# Shaping a minibinder for a Fis family transcriptional regulator

This site on a Fis family transcriptional regulator from Gammaproteobacteria mixes charged side chains with aromatic and aliphatic ones. A binder has to cover the greasy surface without stripping water from polar groups that it cannot partner.

Target sequence: MRKTDRKLENAIRLALTEACETAREHYPGFEWLTHFADYDNFPGSLSVVCIYDTNANLANTDRDGVRALIRETLSSIDIKIKHAQRQVSFDTEENCQNHNGGRWQQRFNGPH

Starting binder, 75 residues: QYFAFGMMKNMTRETQDIIVEAFWEWLDENPELLYEEDGEREAFEYVREALDENGVEVDEEDLENAIALMIFYSR

Folding the sequences together gives this model.
């Protein structure tokens, strides 16, 4: 990983950590988020996954509001995502527990 | 090839900074271990020592999950 990619990664992590704290205050059930990127295809490859506790809380949340928060957060550090509907996705601890025994590494990598 | 690390479950921003910086330092010093079976455990121990040096405690399962993701997505 190039040093410039590490700087970009750290900027994204810091900005999204603040967005996560905001989301936890405003969206019931929001717990954490993570992101993935291929810095050779950036920002189009940037993917943010927002993790809720339960499927019920996710079903009741304002997904477009969360996507807007993420888009605005990234814009504040000059990252313009064009396809927030695809680039910001949602999942739950409940799904990870039921399908992957709570192992997020397995869930993000897919079945083997 | 170039996946990044996000907000880590139940971790503060300060804690994440320590983990991420320690992991990158370990990787720079031990690039060959990234592909070794014991590499994940070696990275975990390295990062845990950095956390201890900073007086920060983290749930070990949460740290294991974070290190596993960082290893996987650094390959």
């Amino acid at each position: 990983m190039r040093k410039t990619d590490r700087k970009l990664e750290n900027a994204i992590r810091l900005a999204l950590t603040e967005a996560c704290e905001t989301a936890r205050e405003h969206y019931p059930g929001f717990e954490w988020l993570t992101h993935f990127a291929d810095y050779d295809n950036f920002p189009g490859s940037l993917s943010v996954v927002c993790i809720y506790d339960t499927n019920a809380n996710l079903a009741n949340t304002d997904r477009d509001g969360v996507r807007a928060l993420i888009r605005e957060t990234l814009s504040s550090i000059d990252i313009k995502i064009k396809h927030a509907q695809r680039q910001v996705s949602f999942d739950t601890e409940e799904n990870c527990q039921n399908h992957n025994g709570g192992r997020w590494q397995q869930r993000f990598n897919g079945p083997h | 090839q170039y996946f990044a690390f996000g907000m880590m479950k139940n971790m503060t921003r300060e804690t994440q900074d320590i983990i991420v910086e320690a992991f990158w330092e370990w990787l720079d010093e031990n690039p060959e271990l990234l592909y070794e079976e014991d590499g994940e455990r070696e990275a975990f121990e390295y990062v845990r020592e950095a956390l201890d040096e900073n007086g920060v405690e983290v749930d070990e399962e949460d740290l294991e999950n974070a290190i596993a993701l960082m290893i996987f997505y650094s390959r």

Every structure and effect on binding described here comes from computation, not from measurement. Each trial modifies the reference, meaning the best design so far. The starting binder cannot be placed reliably on the target, so its residues have no assignable contacts.

## The binder's first strand and surrounding positions

Trial 1. What does F5->D do in the binder's first strand?

Result: The variant is a poorer predicted binder. Its position is uncertain, but aspartate generally favors strands less than phenylalanine does, which may contribute.

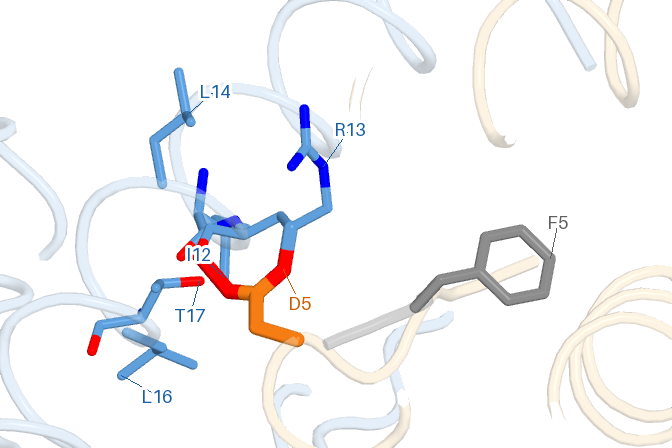
F5->D near target R13, L16 and T17, with the old side chain gray, the new one orange and target residues blue. The close-ups each come from a single predicted structure, whose polar contacts are dashed; only those that persist from model to model count as bonds in the text.

Trial 2. How does G6->N + F72->N, in the strand and helix 4, fare?

Result: The modelled interface deteriorates. No dependable contacts show which asparagine is responsible.

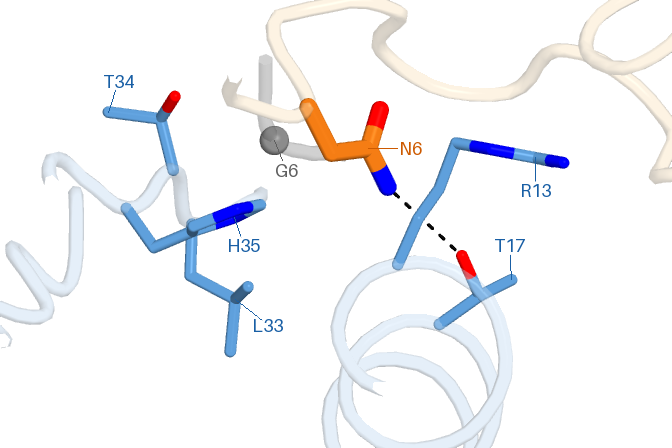
G6->N near target L33, T34 and H35.

Trial 3. What follows from N10->V + L69->E, in a binder loop and helix 4?

Result: The pair is predicted to be tolerated, but brings no gain or settled placement and is not kept.

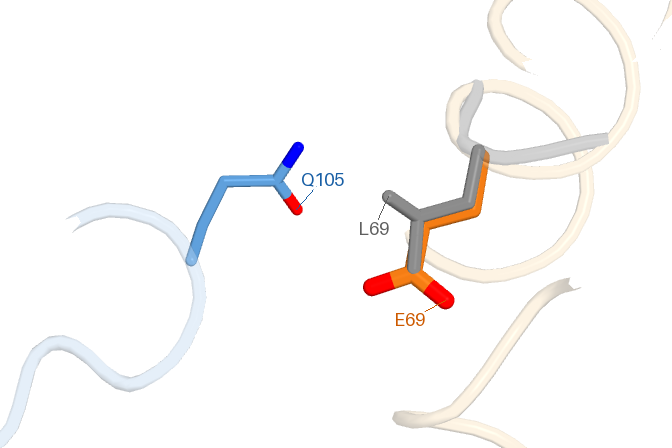
L69->E beside target Q105.

Trial 4. What if F3->Y + A68->Q adds polar groups to the strand and helix 4?

Result: Predicted binding is essentially unchanged. The docking remains unresolved and the reference stays.

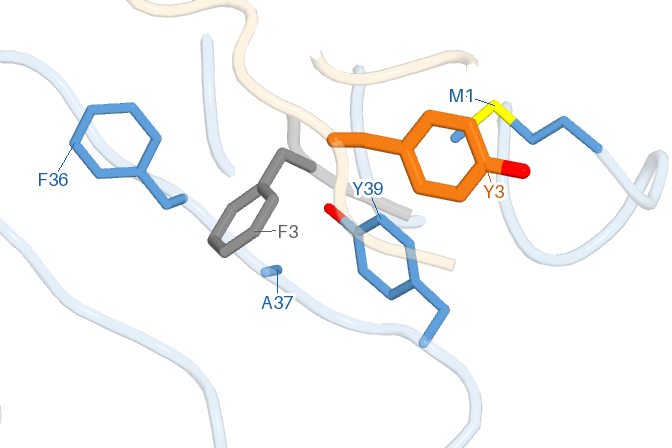
F3->Y near target M1, F36, A37 and Y39.

Trial 5. How does the strand respond to A4->Y?

Result: The replacement is predicted to be damaging. A large ring may fit badly in place of a methyl group, though no reliable contacts confirm this.

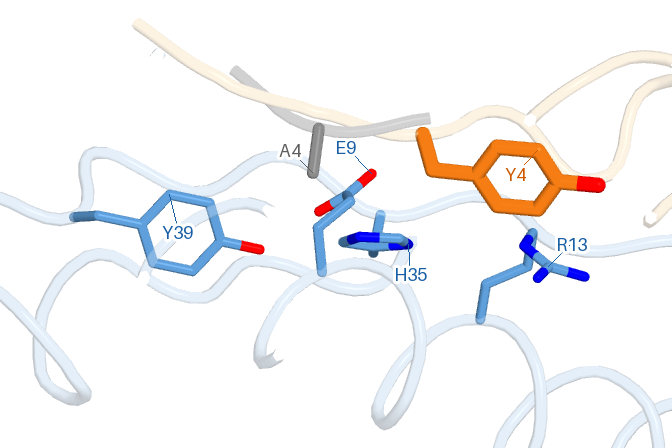
A4->Y near target E9, R13, H35 and Y39.

Trial 6. What comes of F5->H + V20->L, in the strand and helix 1?

Result: This is a poorer predicted binder, with no trustworthy placement. Either the more polar ring or the larger helix side chain could be the cause.

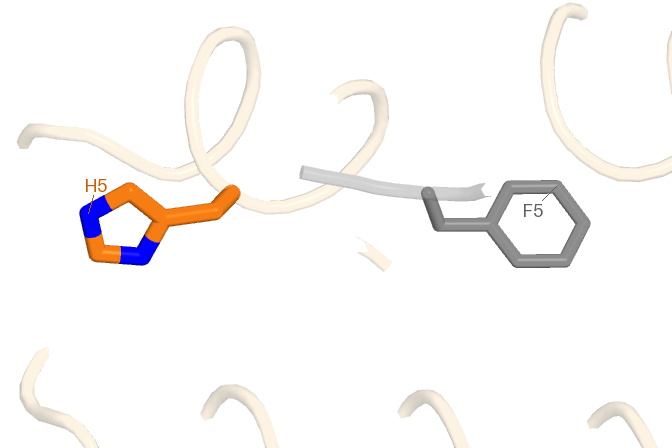
F5->H, with no target residue close enough to be drawn.

## Binder helix 1 and the adjoining loop

Trial 7. What is the effect of D28->P in helix 1?

Result: The modelled interface deteriorates. Contacts offer no explanation, but proline removes both a negative charge and a backbone hydrogen-bond donor, and either might matter.

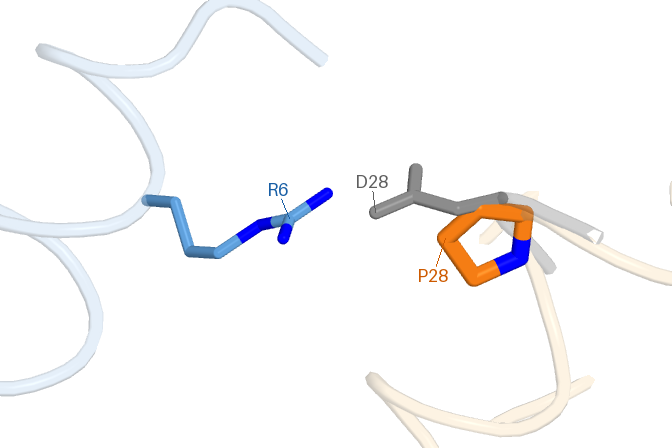
D28->P beside target R6.

Trial 8. What about L27->F + D28->E, which enlarges two helix neighbors?

Result: The pair is predicted to be damaging, and its docking is unclear. Keeping the charge at position 28 is not enough here, though the phenylalanine could be at fault.

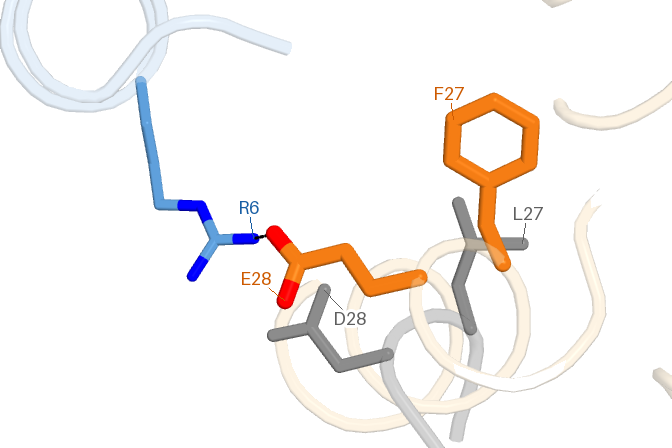
L27->F + D28->E with target R6.

Trial 9. What happens when K9->E + E21->K reverses charges in the loop and helix 1?

Result: A poorer predicted binder emerges, again without a clear placement. Net charge is conserved, so the location of the charges may matter.

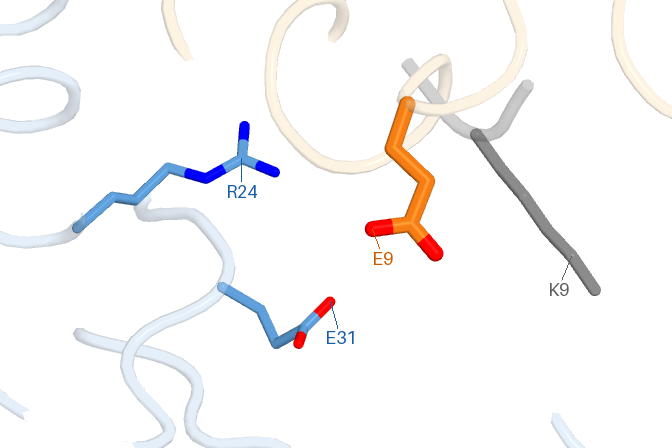
K9->E near target R24 and E31.

Trial 10. How does F5->H + W24->Q, making strand and helix more polar, fare?

Result: The modelled interface deteriorates, and the starting binder remains the reference. Lost hydrophobic surface is a possible reason, with no contacts to support it.

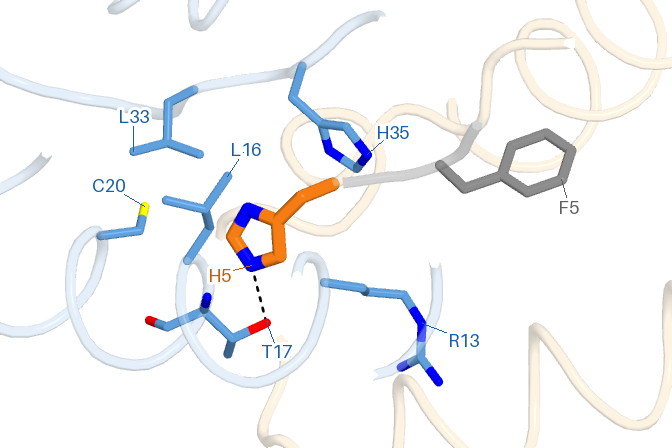
F5->H near target R13, L16, T17 and L33.

## The target surface around W32 and L33

Trial 11. What does M7->I do in the binder's strand?

Result: The modelled interface improves, and this design becomes the reference. The binder now has a defined position, with I7 nestled against target L16, T17 and L33, where a helix meets a strand. Isoleucine is branched near the backbone and favors strands, so it probably steadies this segment while filling a largely nonpolar patch.

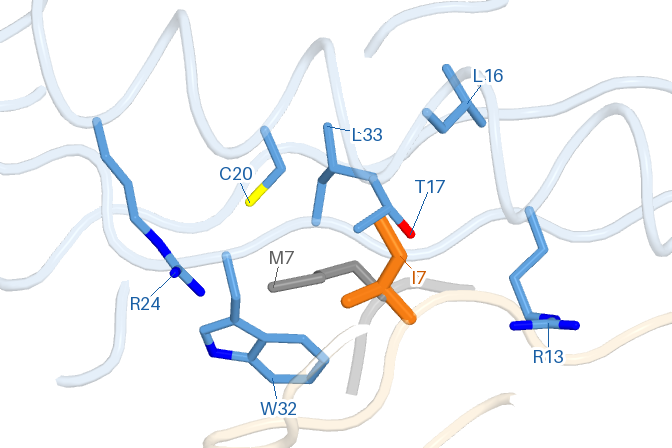
M7->I among target L16, T17, C20 and L33.

Trial 12. Binder F5 only grazes target E9 and H35, while Y73 rests on target F36 and hydrogen-bonds to N109. What follows from F5->L + Y73->S?

Result: The pair is predicted to be tolerated, and the reference stays. L5 brushes target R13, W32, T34 and H35, while S73 makes no lasting contact. The tyrosine's contacts seem dispensable at this stage, unless the leucine offsets their loss.

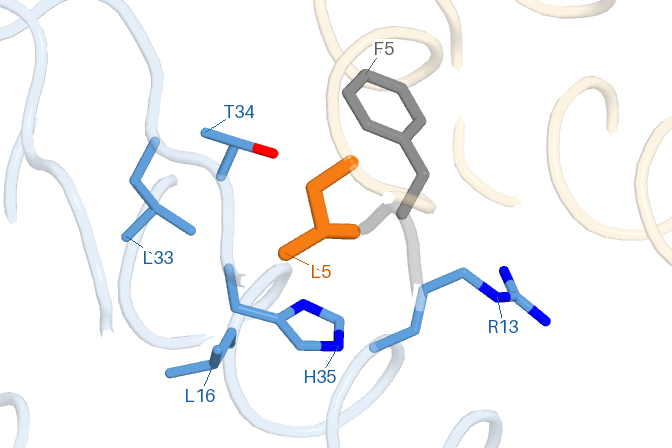
F5->L near target R13, T34 and H35.

Trial 13. Binder G6 has a backbone hydrogen bond with target T34, and M8 lightly touches target W32. What comes of G6->M + M8->R?

Result: This is a far better predicted binder, and both replacements are carried forward. M6 lies against target W32, W104 and F108, while R8 leans on W32 and forms a salt bridge with target E93. Flexible methionine plausibly molds itself to the aromatic cluster, and arginine can cover a ring while reaching an acid. Their separate contributions are unknown.

Elsewhere, binder Q1 gains packing with target M1 and backbone hydrogen bonds with Y39 and D40. Binder K9 gives up W32 and E93, now R8's partners, and binder L69 leaves target Q105.

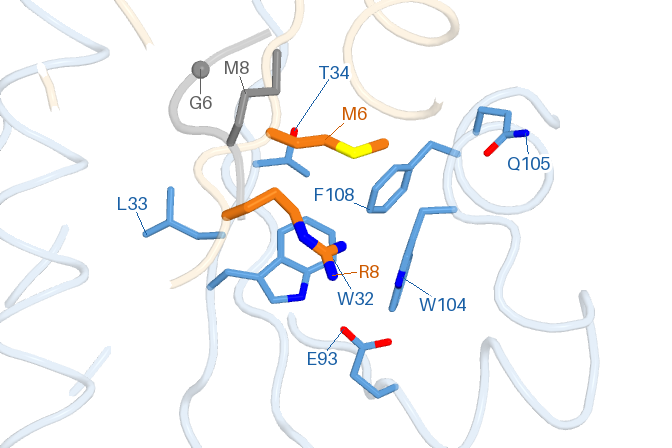
G6->M + M8->R with target W32, E93, W104 and F108.

## The paired strands and their flanking helices

Trial 14. Binder A4 sits against target F36, and D28 forms a salt bridge with target R6. What does A4->H + D28->Q do?

Result: The modelled interface deteriorates sharply, so neither is kept. H4 instead contacts target R13 and H35, with backbone hydrogen bonds to T34 and H35, and Q28 has no stable partner. Binder Q1 loses its hold on target M1, Y39 and D40. New hydrogen bonds from binder N65 to the target backbone, and L69's return to Q105, do not compensate. The larger residue at position 4 may displace the strand, but the lost salt bridge could also matter.

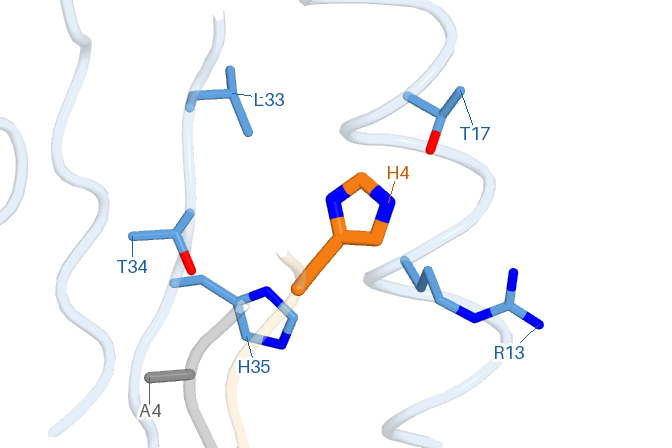
A4->H near target R13, T34 and H35.

Trial 15. Binder R13 touches target L14, and binder F72 touches target N109. How does R13->I + F72->L fare?

Result: The pair is predicted to be strongly advantageous and enters the reference. I13 contacts both R13 and L14 of the target, L72 keeps the N109 contact, and binder Q16 loses its packing and hydrogen bond with target R13. Isoleucine may suit the neighboring leucine while relieving repulsion between the two arginines, although its effect cannot be separated from that of L72.

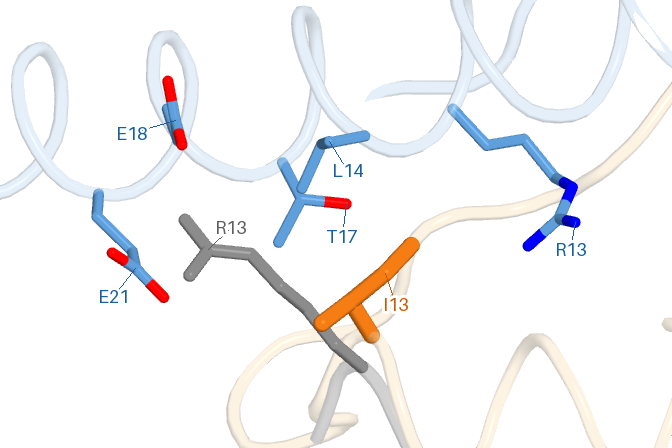
Binder R13->I near target R13, L14 and T17.

Trial 16. With binder A4 resting on target F36, what does A4->Y do in this reference?

Result: The variant is a much poorer predicted binder and is dropped. Y4 reaches target T34, F36 and F108, and binder Y2 and I13 gain packing. However, the main-chain hydrogen bonds from binder Q1 to target Y39 and from binder F5 to target H35 disappear, as does M6's contact with T34. Bulk here probably pries the strands apart, which fits the setbacks in trials 5 and 14.

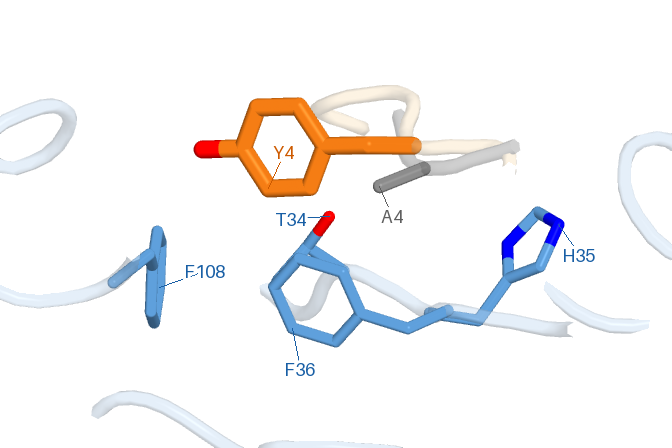
A4->Y near target T34, H35, F36 and F108.

Trial 17. Binder F5 lies against target R13 and has backbone hydrogen bonds with T34 and H35, while W24 covers target M1, R6, E9 and N10. What follows from F5->H + W24->Y?

Result: The pair is predicted to be severely damaging, and the reference stays. H5 retains R13 and T34 but loses the main-chain bond to H35, and Y24 finds no steady contact. Binder Q1 also loses its bond to target Y39, and F3 and M6 lose some packing, although Y2, I7 and I13 gain some. Tyrosine may be too small to replace tryptophan here, and histidine may loosen the strand, but neither is tested alone.

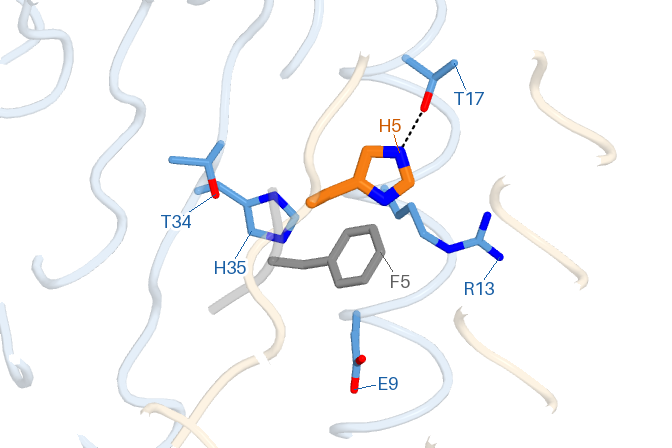
F5->H near target R13, T34 and H35.

## The whole interface

The best design comes from trial 15 and carries G6->M + M7->I + M8->R + R13->I + F72->L. It is a far better predicted binder than the start, with a confidently modelled interface.

Final sequence: QYFAFMIRKNMTIETQDIIVEAFWEWLDENPELLYEEDGEREAFEYVREALDENGVEVDEEDLENAIALMILYSR

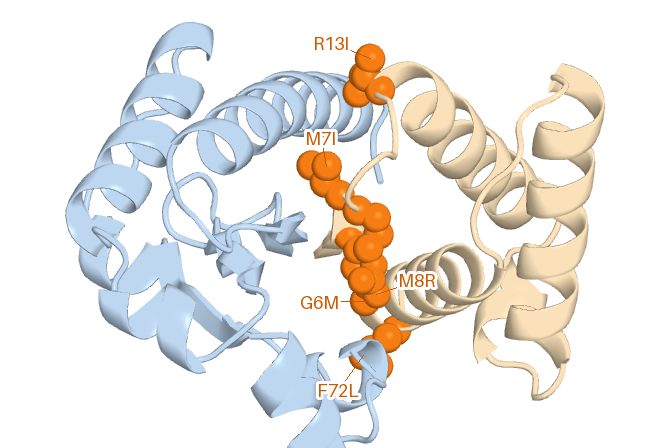
The final complex, with the target pale blue, the binder pale orange and side chains that differ from the start as orange spheres.

The predictions favor a binder strand paired with the target's, joining the main chain of binder Q1, F3, F5 and I7 to target Y39, A37, H35 and L33, respectively. They favor a small side chain at binder position 4, a hydrophobic one at 5 and a branched hydrophobic one at 7. Paired replacements also support a flexible nonpolar residue at 6 for the target's aromatic cluster, arginine at 8 for target W32 and E93, and an aliphatic residue at 13 beside target L14.

On the flanks, binder W24 and D28 meet the target helix around R6 and appear worth keeping, while L69, L72 and Y73 cover the region around target F36, F108 and N109. The predictions disfavor bulk at position 4, polar residues at 5, proline at 28, and extra side-chain packing gained at the expense of the hydrogen bonds between the strands.